A minibinder against a BppU N-terminal domain-containing protein

The starting design is an 81-residue minibinder that lays its third strand alongside a strand of its target, a BppU N-terminal domain-containing protein. All complexes described here are predicted structures, and effects on binding are inferred from them without experimental measurement.

Target sequence: MATVYNFSATQGSQLSVRLNVKDASGDAIDLSGYGARGVVKYRYSSDNYLVDLDPTIVSGTTGSAYQSGLIDVYLSGSTTAGMPIGDFVYDIEKYPSGASNIEGAVDKILAGSFLVYPQVTT

Starting design: SSYRLVVEPRRAERLPSGRIVVEHALFLVDEQGNAREVLEAEEEMPAAQYADAIRGARTNEELLRAMGRPIRARQARPRAQ

Computed backbone of the complex, before any changes:
Amino acid sequence: MATVYNFSATQGSQLSVRLNVKDASGDAIDLSGYGARGVVKYRYSSDNYLVDLDPTIVSGTTGSAYQSGLIDVYLSGSTTAGMPIGDFVYDIEKYPSGASNIEGAVDKILAGSFLVYPQVTT
Amino acid sequence: SSYRLVVEPRRAERLPSGRIVVEHALFLVDEQGNAREVLEAEEEMPAAQYADAIRGARTNEELLRAMGRPIRARQARPRAQ
Repeated sequence: MATVYNFSATQGSQLSVRLNVKDASGDAIDLSGYGARGVVKYRYSSDNYLVDLDPTIVSGTTGSAYQSGLIDVYLSGSTTAGMPIGDFVYDIEKYPSGASNIEGAVDKILAGSFLVYPQVTT
Repeated sequence: SSYRLVVEPRRAERLPSGRIVVEHALFLVDEQGNAREVLEAEEEMPAAQYADAIRGARTNEELLRAMGRPIRARQARPRAQ
């Protein structure tokens, strides 16, 4: 069951977001043994994606950072400058790390809209 | 029964680099008002981007929900008339 979260970006400006996802008990989800992946599309039915979110699970030096449920999403200003204006869809999934094919083991953890605004200042 | 998604702004902080960090939380709220935190989000942005986001009405409302507290609490008291 994916948590609904909506991103927004302005063309030409970077997007840098750190997300701490909670489970049903309100505790940070445990990302031990997982990687994350996600894309932005025009619509759910689109064959191609607009941008790869390339989400990164944050690891730390004290305690178990994977048990902290932290995911970073970063898009450079040049990436957002190339995106069309509009209201798009995305999801982020976790998958078992180290597996080459993970059919059926993928879990959606975040989903929602991805809004792209025009650059106003010129 | 129905649930509402509620964004709670937590803080906006200026880093030594001059960039802004905005923190907010997302809650599921039931009809009785019981809230469960489902997500914390922290976004870092250039100061100019933050200033643009709080300038317009449509961006202000979305900023307050997604990106954090109004900057007036941290800088100078702007006239809110």

Binder residues Val38, Glu40, Glu42 and Glu44 form backbone hydrogen bonds with target Lys22, Asn20, Arg18 and Ser16, respectively. Between them, Leu39 rests against target Tyr5, Leu19 and Val21, while the side chain of Glu40 makes a salt bridge to target Lys22. Each design below mutates the working design, the best binder so far, and is compared with it.

The first mutation, A73E, lies in the binder's second helix, where Ala73 has no stable contact with the target. Predicted affinity increases greatly, and this becomes the working design. Glu73 makes no stable contact either, but the binder repositions: Arg19 gains hydrogen bonds to target Ser13 and the Gln14 backbone, and Glu43 gains one to target Tyr5. The benefit appears indirect, and the contacts do not reveal its cause.

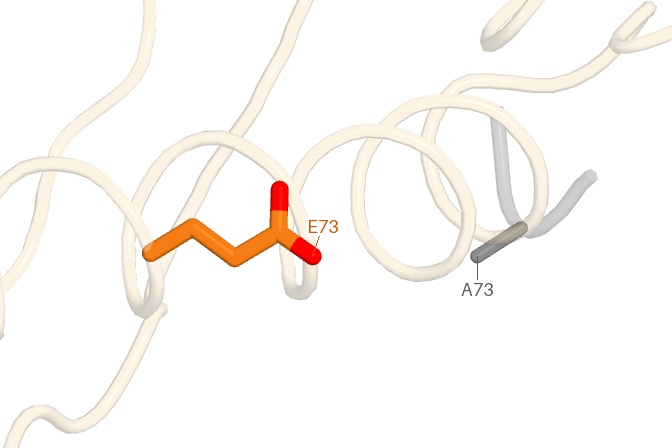
A73E, with the old binder overlaid on the new pose, the old side chain gray and the new one orange; target residues, blue in the close-ups, are too distant to appear. Only one of the repeated predictions is pictured each time, with dashes for its possible hydrogen bonds; the discussion ignores those that don't recur across predictions.

E37P replaces a third-strand glutamate that lies against target Lys22. Computed binding goes down sharply. Pro37 only grazes target Lys22 and Gly26, the pose moves, and the binder's Arg74 loses its hydrogen bonds with target Asn6. Proline lacks an amide hydrogen and restricts the backbone, so it may distort the pairing strand.

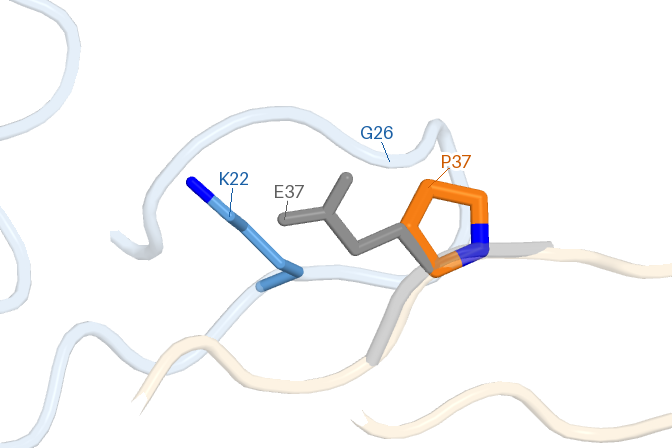
E37P with target Lys22 and Gly26.

The next design shortens third-strand side chains with E37S, E40T and E44D. Glu37 and Glu40 both touch target Lys22, and Glu44 pairs with target Ser16. It underperforms in silico by a wide margin. The backbone pairing at 40 and 44 survives, but the salt bridge disappears and Ser37 scarcely reaches the lysine. Removing acidic partners from that positive charge is a plausible cost, although no mutation is isolated.

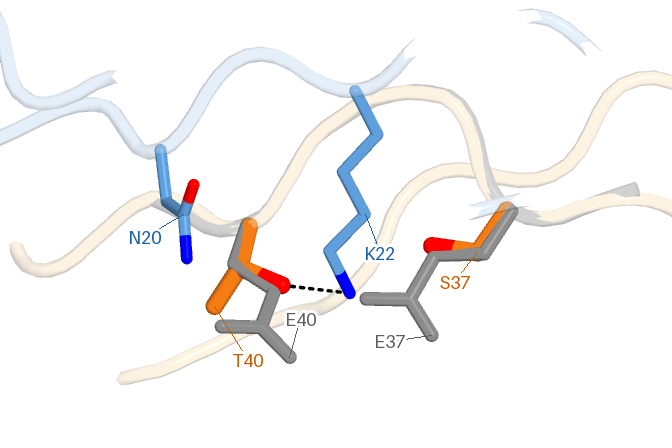
E40T and E37S with target Asn20 and Lys22.

E40D, A41E and R77Q alter the salt bridge to target Lys22, an alanine against target Tyr5, and a loop arginine that meets target Asp87 and Leu115. The result is a large decrease in predicted affinity. Asp40 keeps the salt bridge but loses its packing. Glu41 hydrogen-bonds to target Tyr5 as the binder's Glu43 stops doing so, and Gln77 cannot pair charges with Asp87. The new bond may merely replace an old one while other contacts are lost.

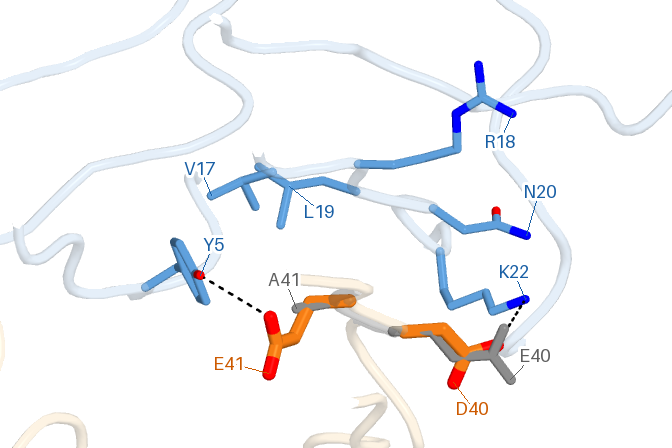
E40D and A41E with target Tyr5, Leu19, Asn20 and Lys22.

Q81N shortens the binder's C-terminal residue, which only brushes target Arg43. Computed binding goes down steeply. Asn81 has no lasting contact, and in the altered pose the binder loses hydrogen bonds from Arg19 to target Ser13 and from Arg74 to target Asn6. The local contacts do not explain so large an effect.

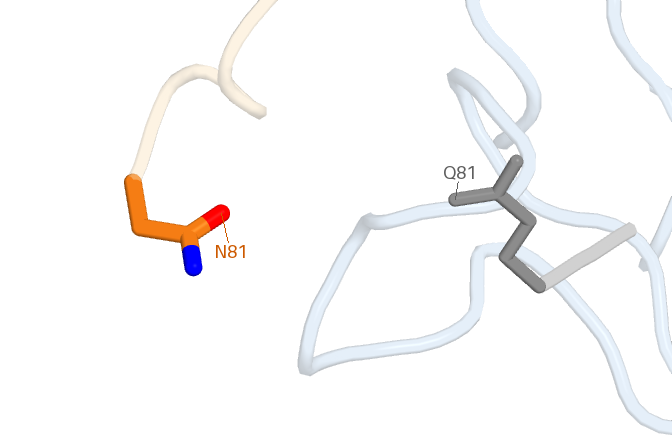
Q81N, with the old binder overlaid on the new pose and no target residue near enough to show.

V38Q, E43V and Q75Y come together. Val38 touches target Thr3 and pairs with Lys22, Glu43 hydrogen-bonds to target Tyr5, and Gln75, in the second helix, engages target Tyr5 and Asn6. This design badly underperforms in silico, with no reliable placement on the target. Valine cannot make the glutamate's side-chain bond, and tyrosine may crowd position 75, but neither explanation is tested alone.

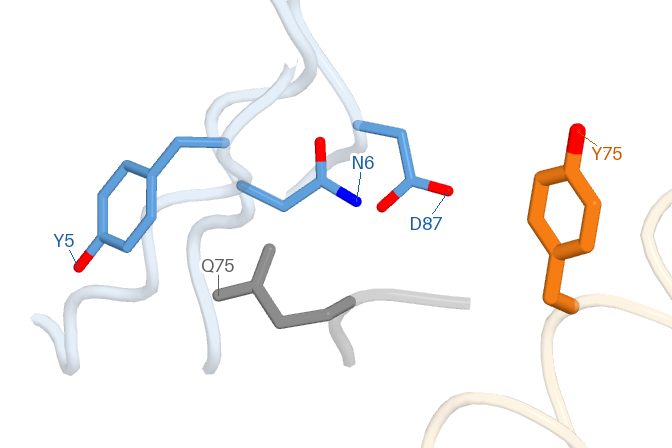
Q75Y, overlaid on the earlier pose, with target Tyr5, Asn6 and Asp87.

R74S trims a second-helix arginine that hydrogen-bonds with target Asn6 and Ser8 and also leans on Leu115. Predicted affinity decreases greatly. Ser74 has no persistent contact, the binder shifts, and its Gln49 loses a hydrogen bond to target Thr10. Arginine's reach and hydrogen-bond donors probably help anchor this part of the binder.

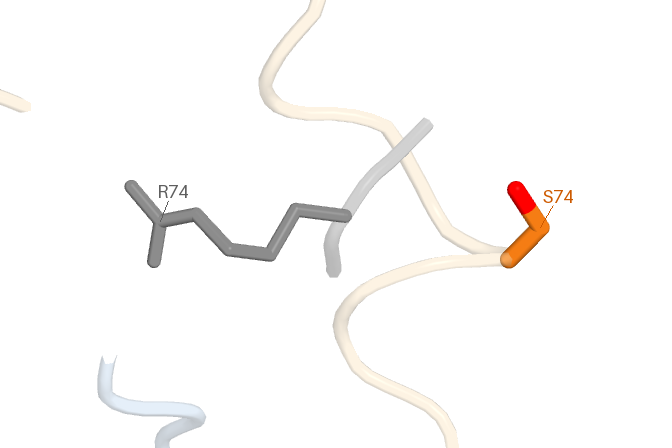
R74S, with the old binder overlaid on the new pose and no target residue within range.

In the design carrying H24N, V38T and A41F, the original His24 of the second strand skims target Tyr5, Val38 touches target Thr3, and Ala41 sits against Tyr5. Computed binding goes far down, and the complex has no dependable arrangement. A phenyl ring may not fit where alanine's methyl group does, though the other mutations could contribute.

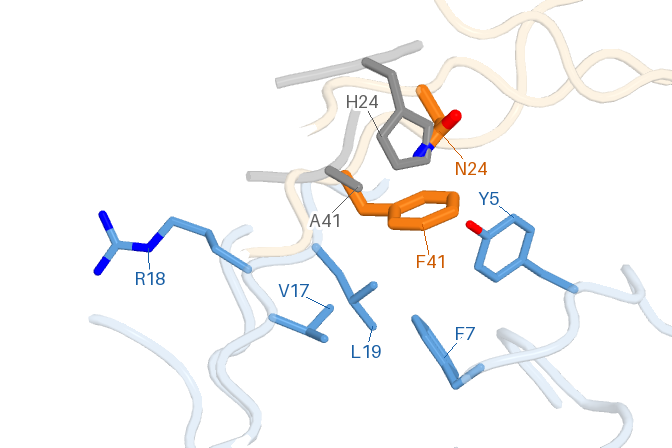
A41F and H24N with target Tyr5, Phe7, Val17 and Leu19.

R74Y puts an aromatic ring in place of the arginine that meets target Asn6, Ser8 and Leu115. The working design far outperforms it in silico. Tyr74 retains packing and a backbone bond with Asn6 but loses Ser8 and Leu115. Taken with the serine result, this suggests that the site favors arginine's flexible length and polar tip, which bulk alone does not replace.

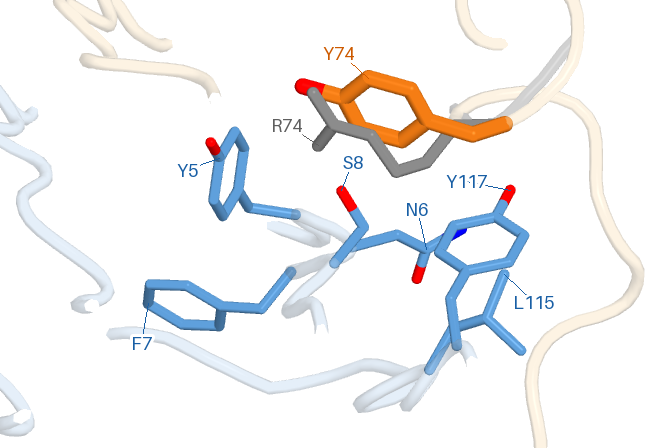
R74Y with target Asn6, Ser8, Leu115 and Tyr117.

L39Q, Q49I and R74L change the leucine nestled among target Tyr5, Leu19, Val21 and Leu110, the first-helix glutamine bonded to target Thr10, and the arginine at target Asn6 and Ser8. Predicted affinity decreases sharply, and no convincing pose emerges. The combination seems mismatched both ways, placing a polar group on a hydrophobic patch and hydrocarbons where side chains made hydrogen bonds.

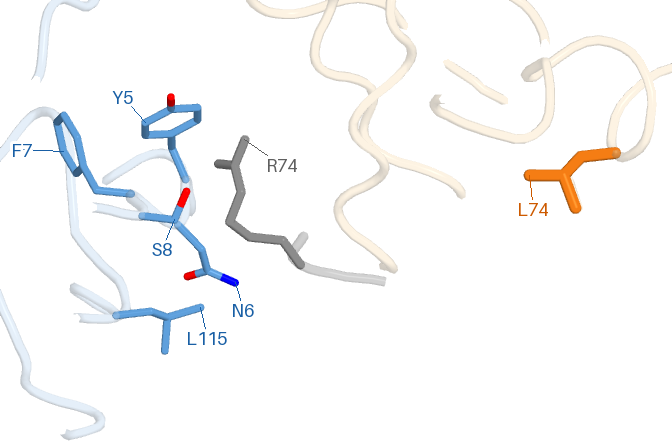
R74L, overlaid on the earlier pose, with target Asn6, Ser8 and Leu115.

Another design joins L26F, L39Q and E42I. Leu26, in the second strand, touches target Tyr5, Leu39 covers the adjoining hydrophobic patch, and Glu42 pairs with the backbone of target Arg18. It underperforms heavily in silico, leaving the binder's position uncertain. Gln39 is again a suspect, since burying an amide is costly, but here too it is not tested alone.

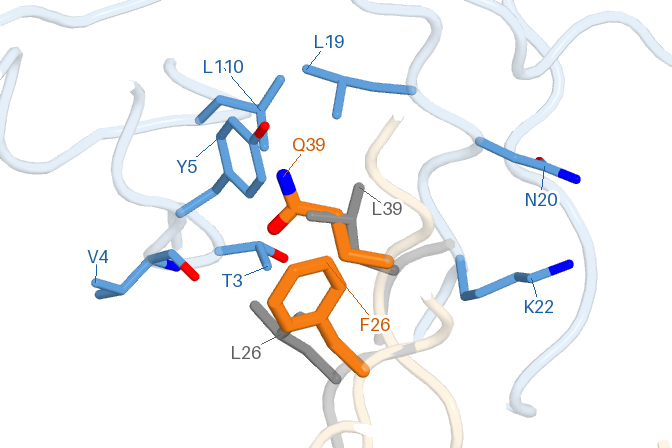
L39Q and L26F, overlaid on the earlier pose, with target Tyr5, Leu19 and Leu110.

R36E, E44G and R74E affect the binder's contacts with target Asp23 and Ala24, with Ser16, and with Asn6 and Ser8, respectively. There is a steep fall in computed binding, and no trustworthy complex. Glutamate cannot supply arginine's side-chain hydrogen-bond donors, and glycine may loosen the strand; their separate effects are unknown.

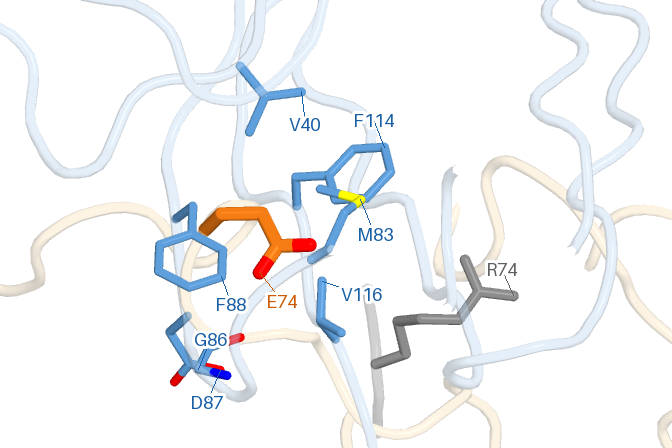
R74E, overlaid on the earlier pose, with target Gly86, Asp87, Phe88 and Phe114.

L39W, A41K and R79Y replace the leucine and alanine that flank target Tyr5 and a loop arginine hydrogen-bonded to target Tyr44. Predicted affinity decreases by a wide margin, with no settled pose. Tryptophan and lysine may together overfill the space beside the paired strands, though the loop change could also matter.

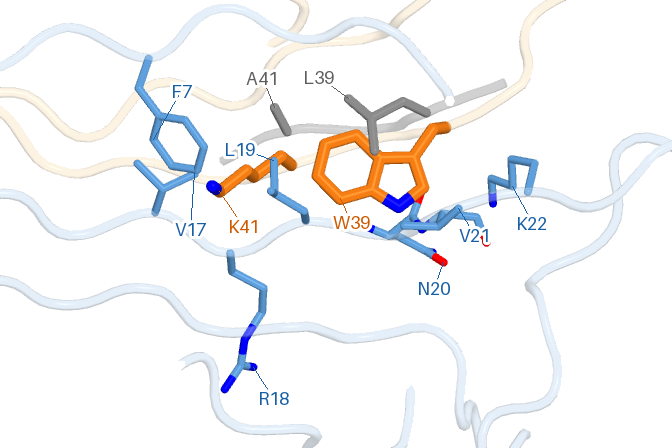
L39W and A41K, overlaid on the earlier pose, with target Phe7, Val17, Leu19 and Val21.

With L26K, E40V and R74W, the residues exchanged are those touching target Tyr5, bridging to target Lys22 and bonding to target Asn6 and Ser8. The design greatly underperforms in silico and cannot be placed with confidence. Valine cannot form the salt bridge, and tryptophan may share tyrosine's limitations at 74, but the blame cannot be divided.

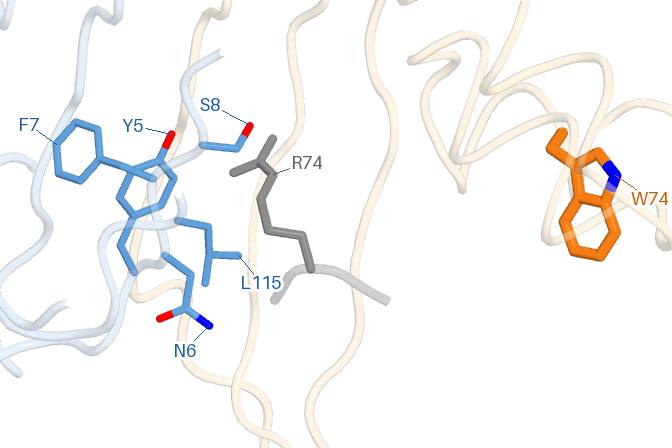
R74W, overlaid on the earlier pose, with target Asn6, Ser8 and Leu115.

V38I, E40Q and E42K all fall on third-strand residues that pair with the target backbone, at Lys22, Asn20 and Arg18. Computed binding goes down a long way. The pairing persists, but Gln40 loses both packing and salt bridge with target Lys22, and the shifted binder loses Arg19's hydrogen bonds. Neutralizing position 40 is a likely contributor, since the other substituted residues keep their contacts.

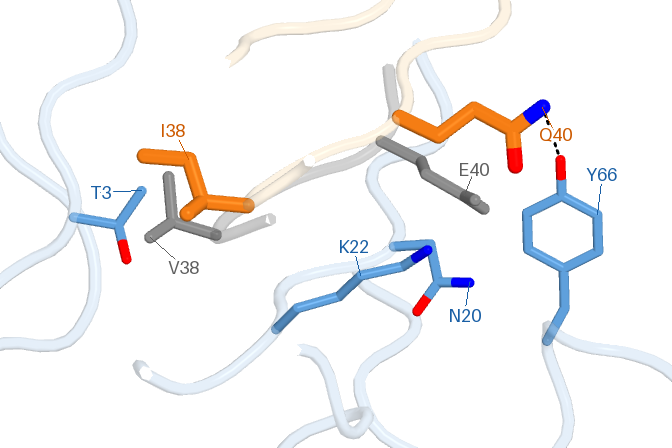
V38I and E40Q with target Thr3, Asn20 and Lys22.

L5F enlarges a first-strand leucine that makes only glancing contact with target Val4. Predicted affinity decreases greatly. Phe5 does rest against target Thr3 and Val4, but the pose changes, and the binder's Arg19 and Glu43 lose their hydrogen bonds to the target. Added packing at this edge apparently comes at the expense of a better overall fit.

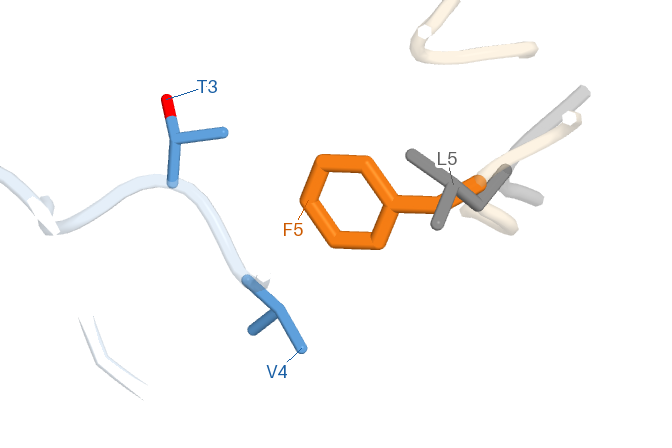
L5F with target Thr3 and Val4.

L39D exchanges the leucine against target Tyr5, Leu19, Val21 and Leu110 for an acid. Computed binding goes down sharply, and no credible pose remains. This single mutation shows that position 39 matters in the predictions, probably because a carboxylate must shed water to enter a largely nonpolar site.

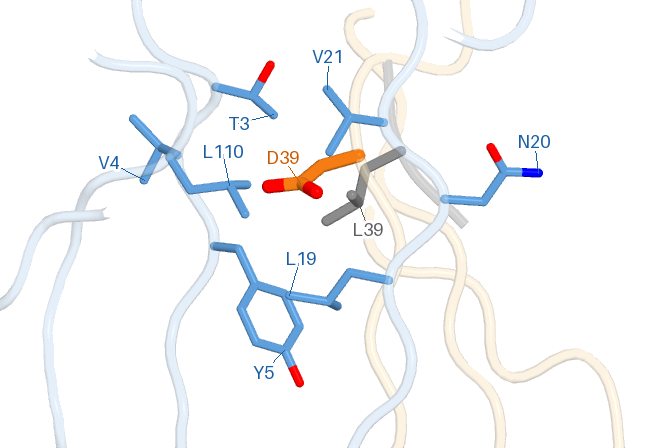
L39D, overlaid on the earlier pose, with target Tyr5, Leu19, Val21 and Leu110.

R19Y, E42K and P70V are combined next. Arg19, in the second strand, hydrogen-bonds to target Ser13 and Gln14, Glu42 pairs with target Arg18, and Pro70, in the second helix, has no stable target contact. The design outperforms in silico and becomes the working design, keeping all three mutations. Tyr19 lies against Ser13 and Gln14 and retains the bond to the Gln14 backbone, Lys42 preserves the pairing, and Val70 makes no lasting contact. The binder's Glu44 gains contacts with target Gln14 and Ser16, and its Gln49 with target Tyr117. A closer fit at this end may explain the gain, but no single mutation can be credited.

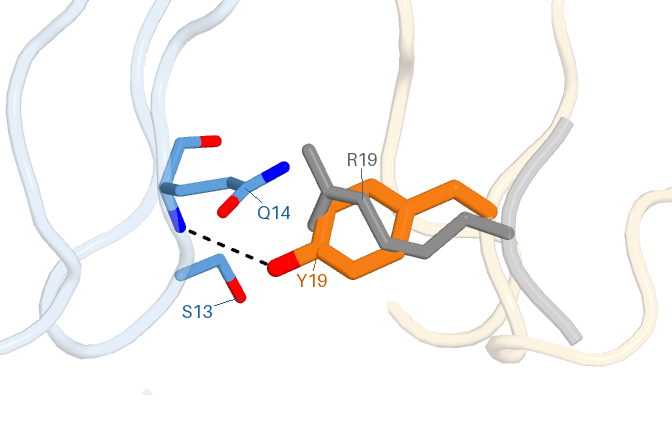
R19Y with target Ser13 and Gln14.

V38T, Q49F and Q75S replace residues touching target Thr3, target Thr10 and Tyr117, and target Tyr5 and Asn6, respectively. Predicted affinity is essentially unchanged, so the working design stays. Phe49 gives up a hydrogen bond but extends its packing to target Val120. Thr38 keeps only the backbone pairing, Ser75 hardly reaches Asn6, and the binder's Leu39 trades target Leu19 and Val21 for Thr3. Gains and losses may roughly cancel.

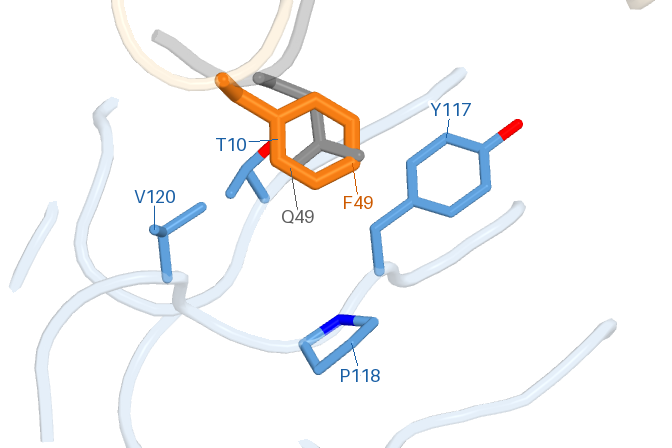
Q49F with target Thr10, Tyr117, Pro118 and Val120.

The best design overall carries A73E, R19Y, E42K and P70V. Its interface is modelled with confidence, and its predicted affinity is far above that of the starting design.

Final design: SSYRLVVEPRRAERLPSGYIVVEHALFLVDEQGNAREVLEAKEEMPAAQYADAIRGARTNEELLRAMGRVIRERQARPRAQ

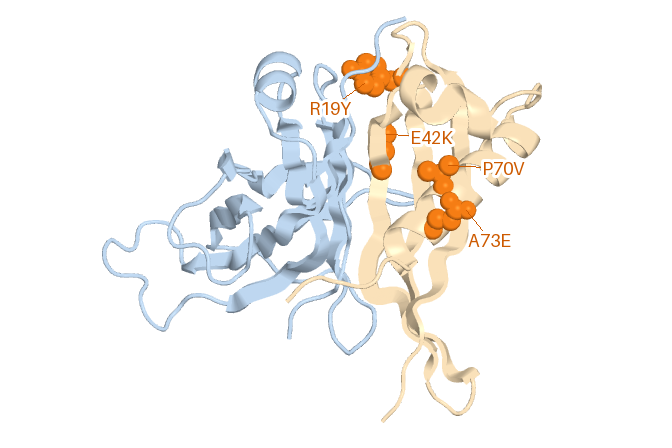
The final complex, with the target pale blue, the binder pale orange and side chains that differ from the start shown as orange spheres.

The predictions favor a binder whose positions 38, 40, 42 and 44 pair with the target strand running from Ser16 to Lys22. Single mutations give the firmest side-chain guidance: leucine at 39 for the hydrophobic patch by target Tyr5, arginine at 74 for target Asn6, Ser8 and Leu115, and glutamate at 73 for its indirect effect. Combined mutations suggest, less firmly, glutamates at 37 and 40 beside target Lys22, a small residue at 41, glutamate at 43 for target Tyr5, arginine at 77 for target Asp87, and tyrosine at 19 against target Ser13 and Gln14. Positions 42 and 49 appear more tolerant. The predictions disfavor proline at 37, an acid at 39, serine or tyrosine at 74, a shortened Gln81, and added bulk at 5 that moves the binder away from its hydrogen-bonding partners.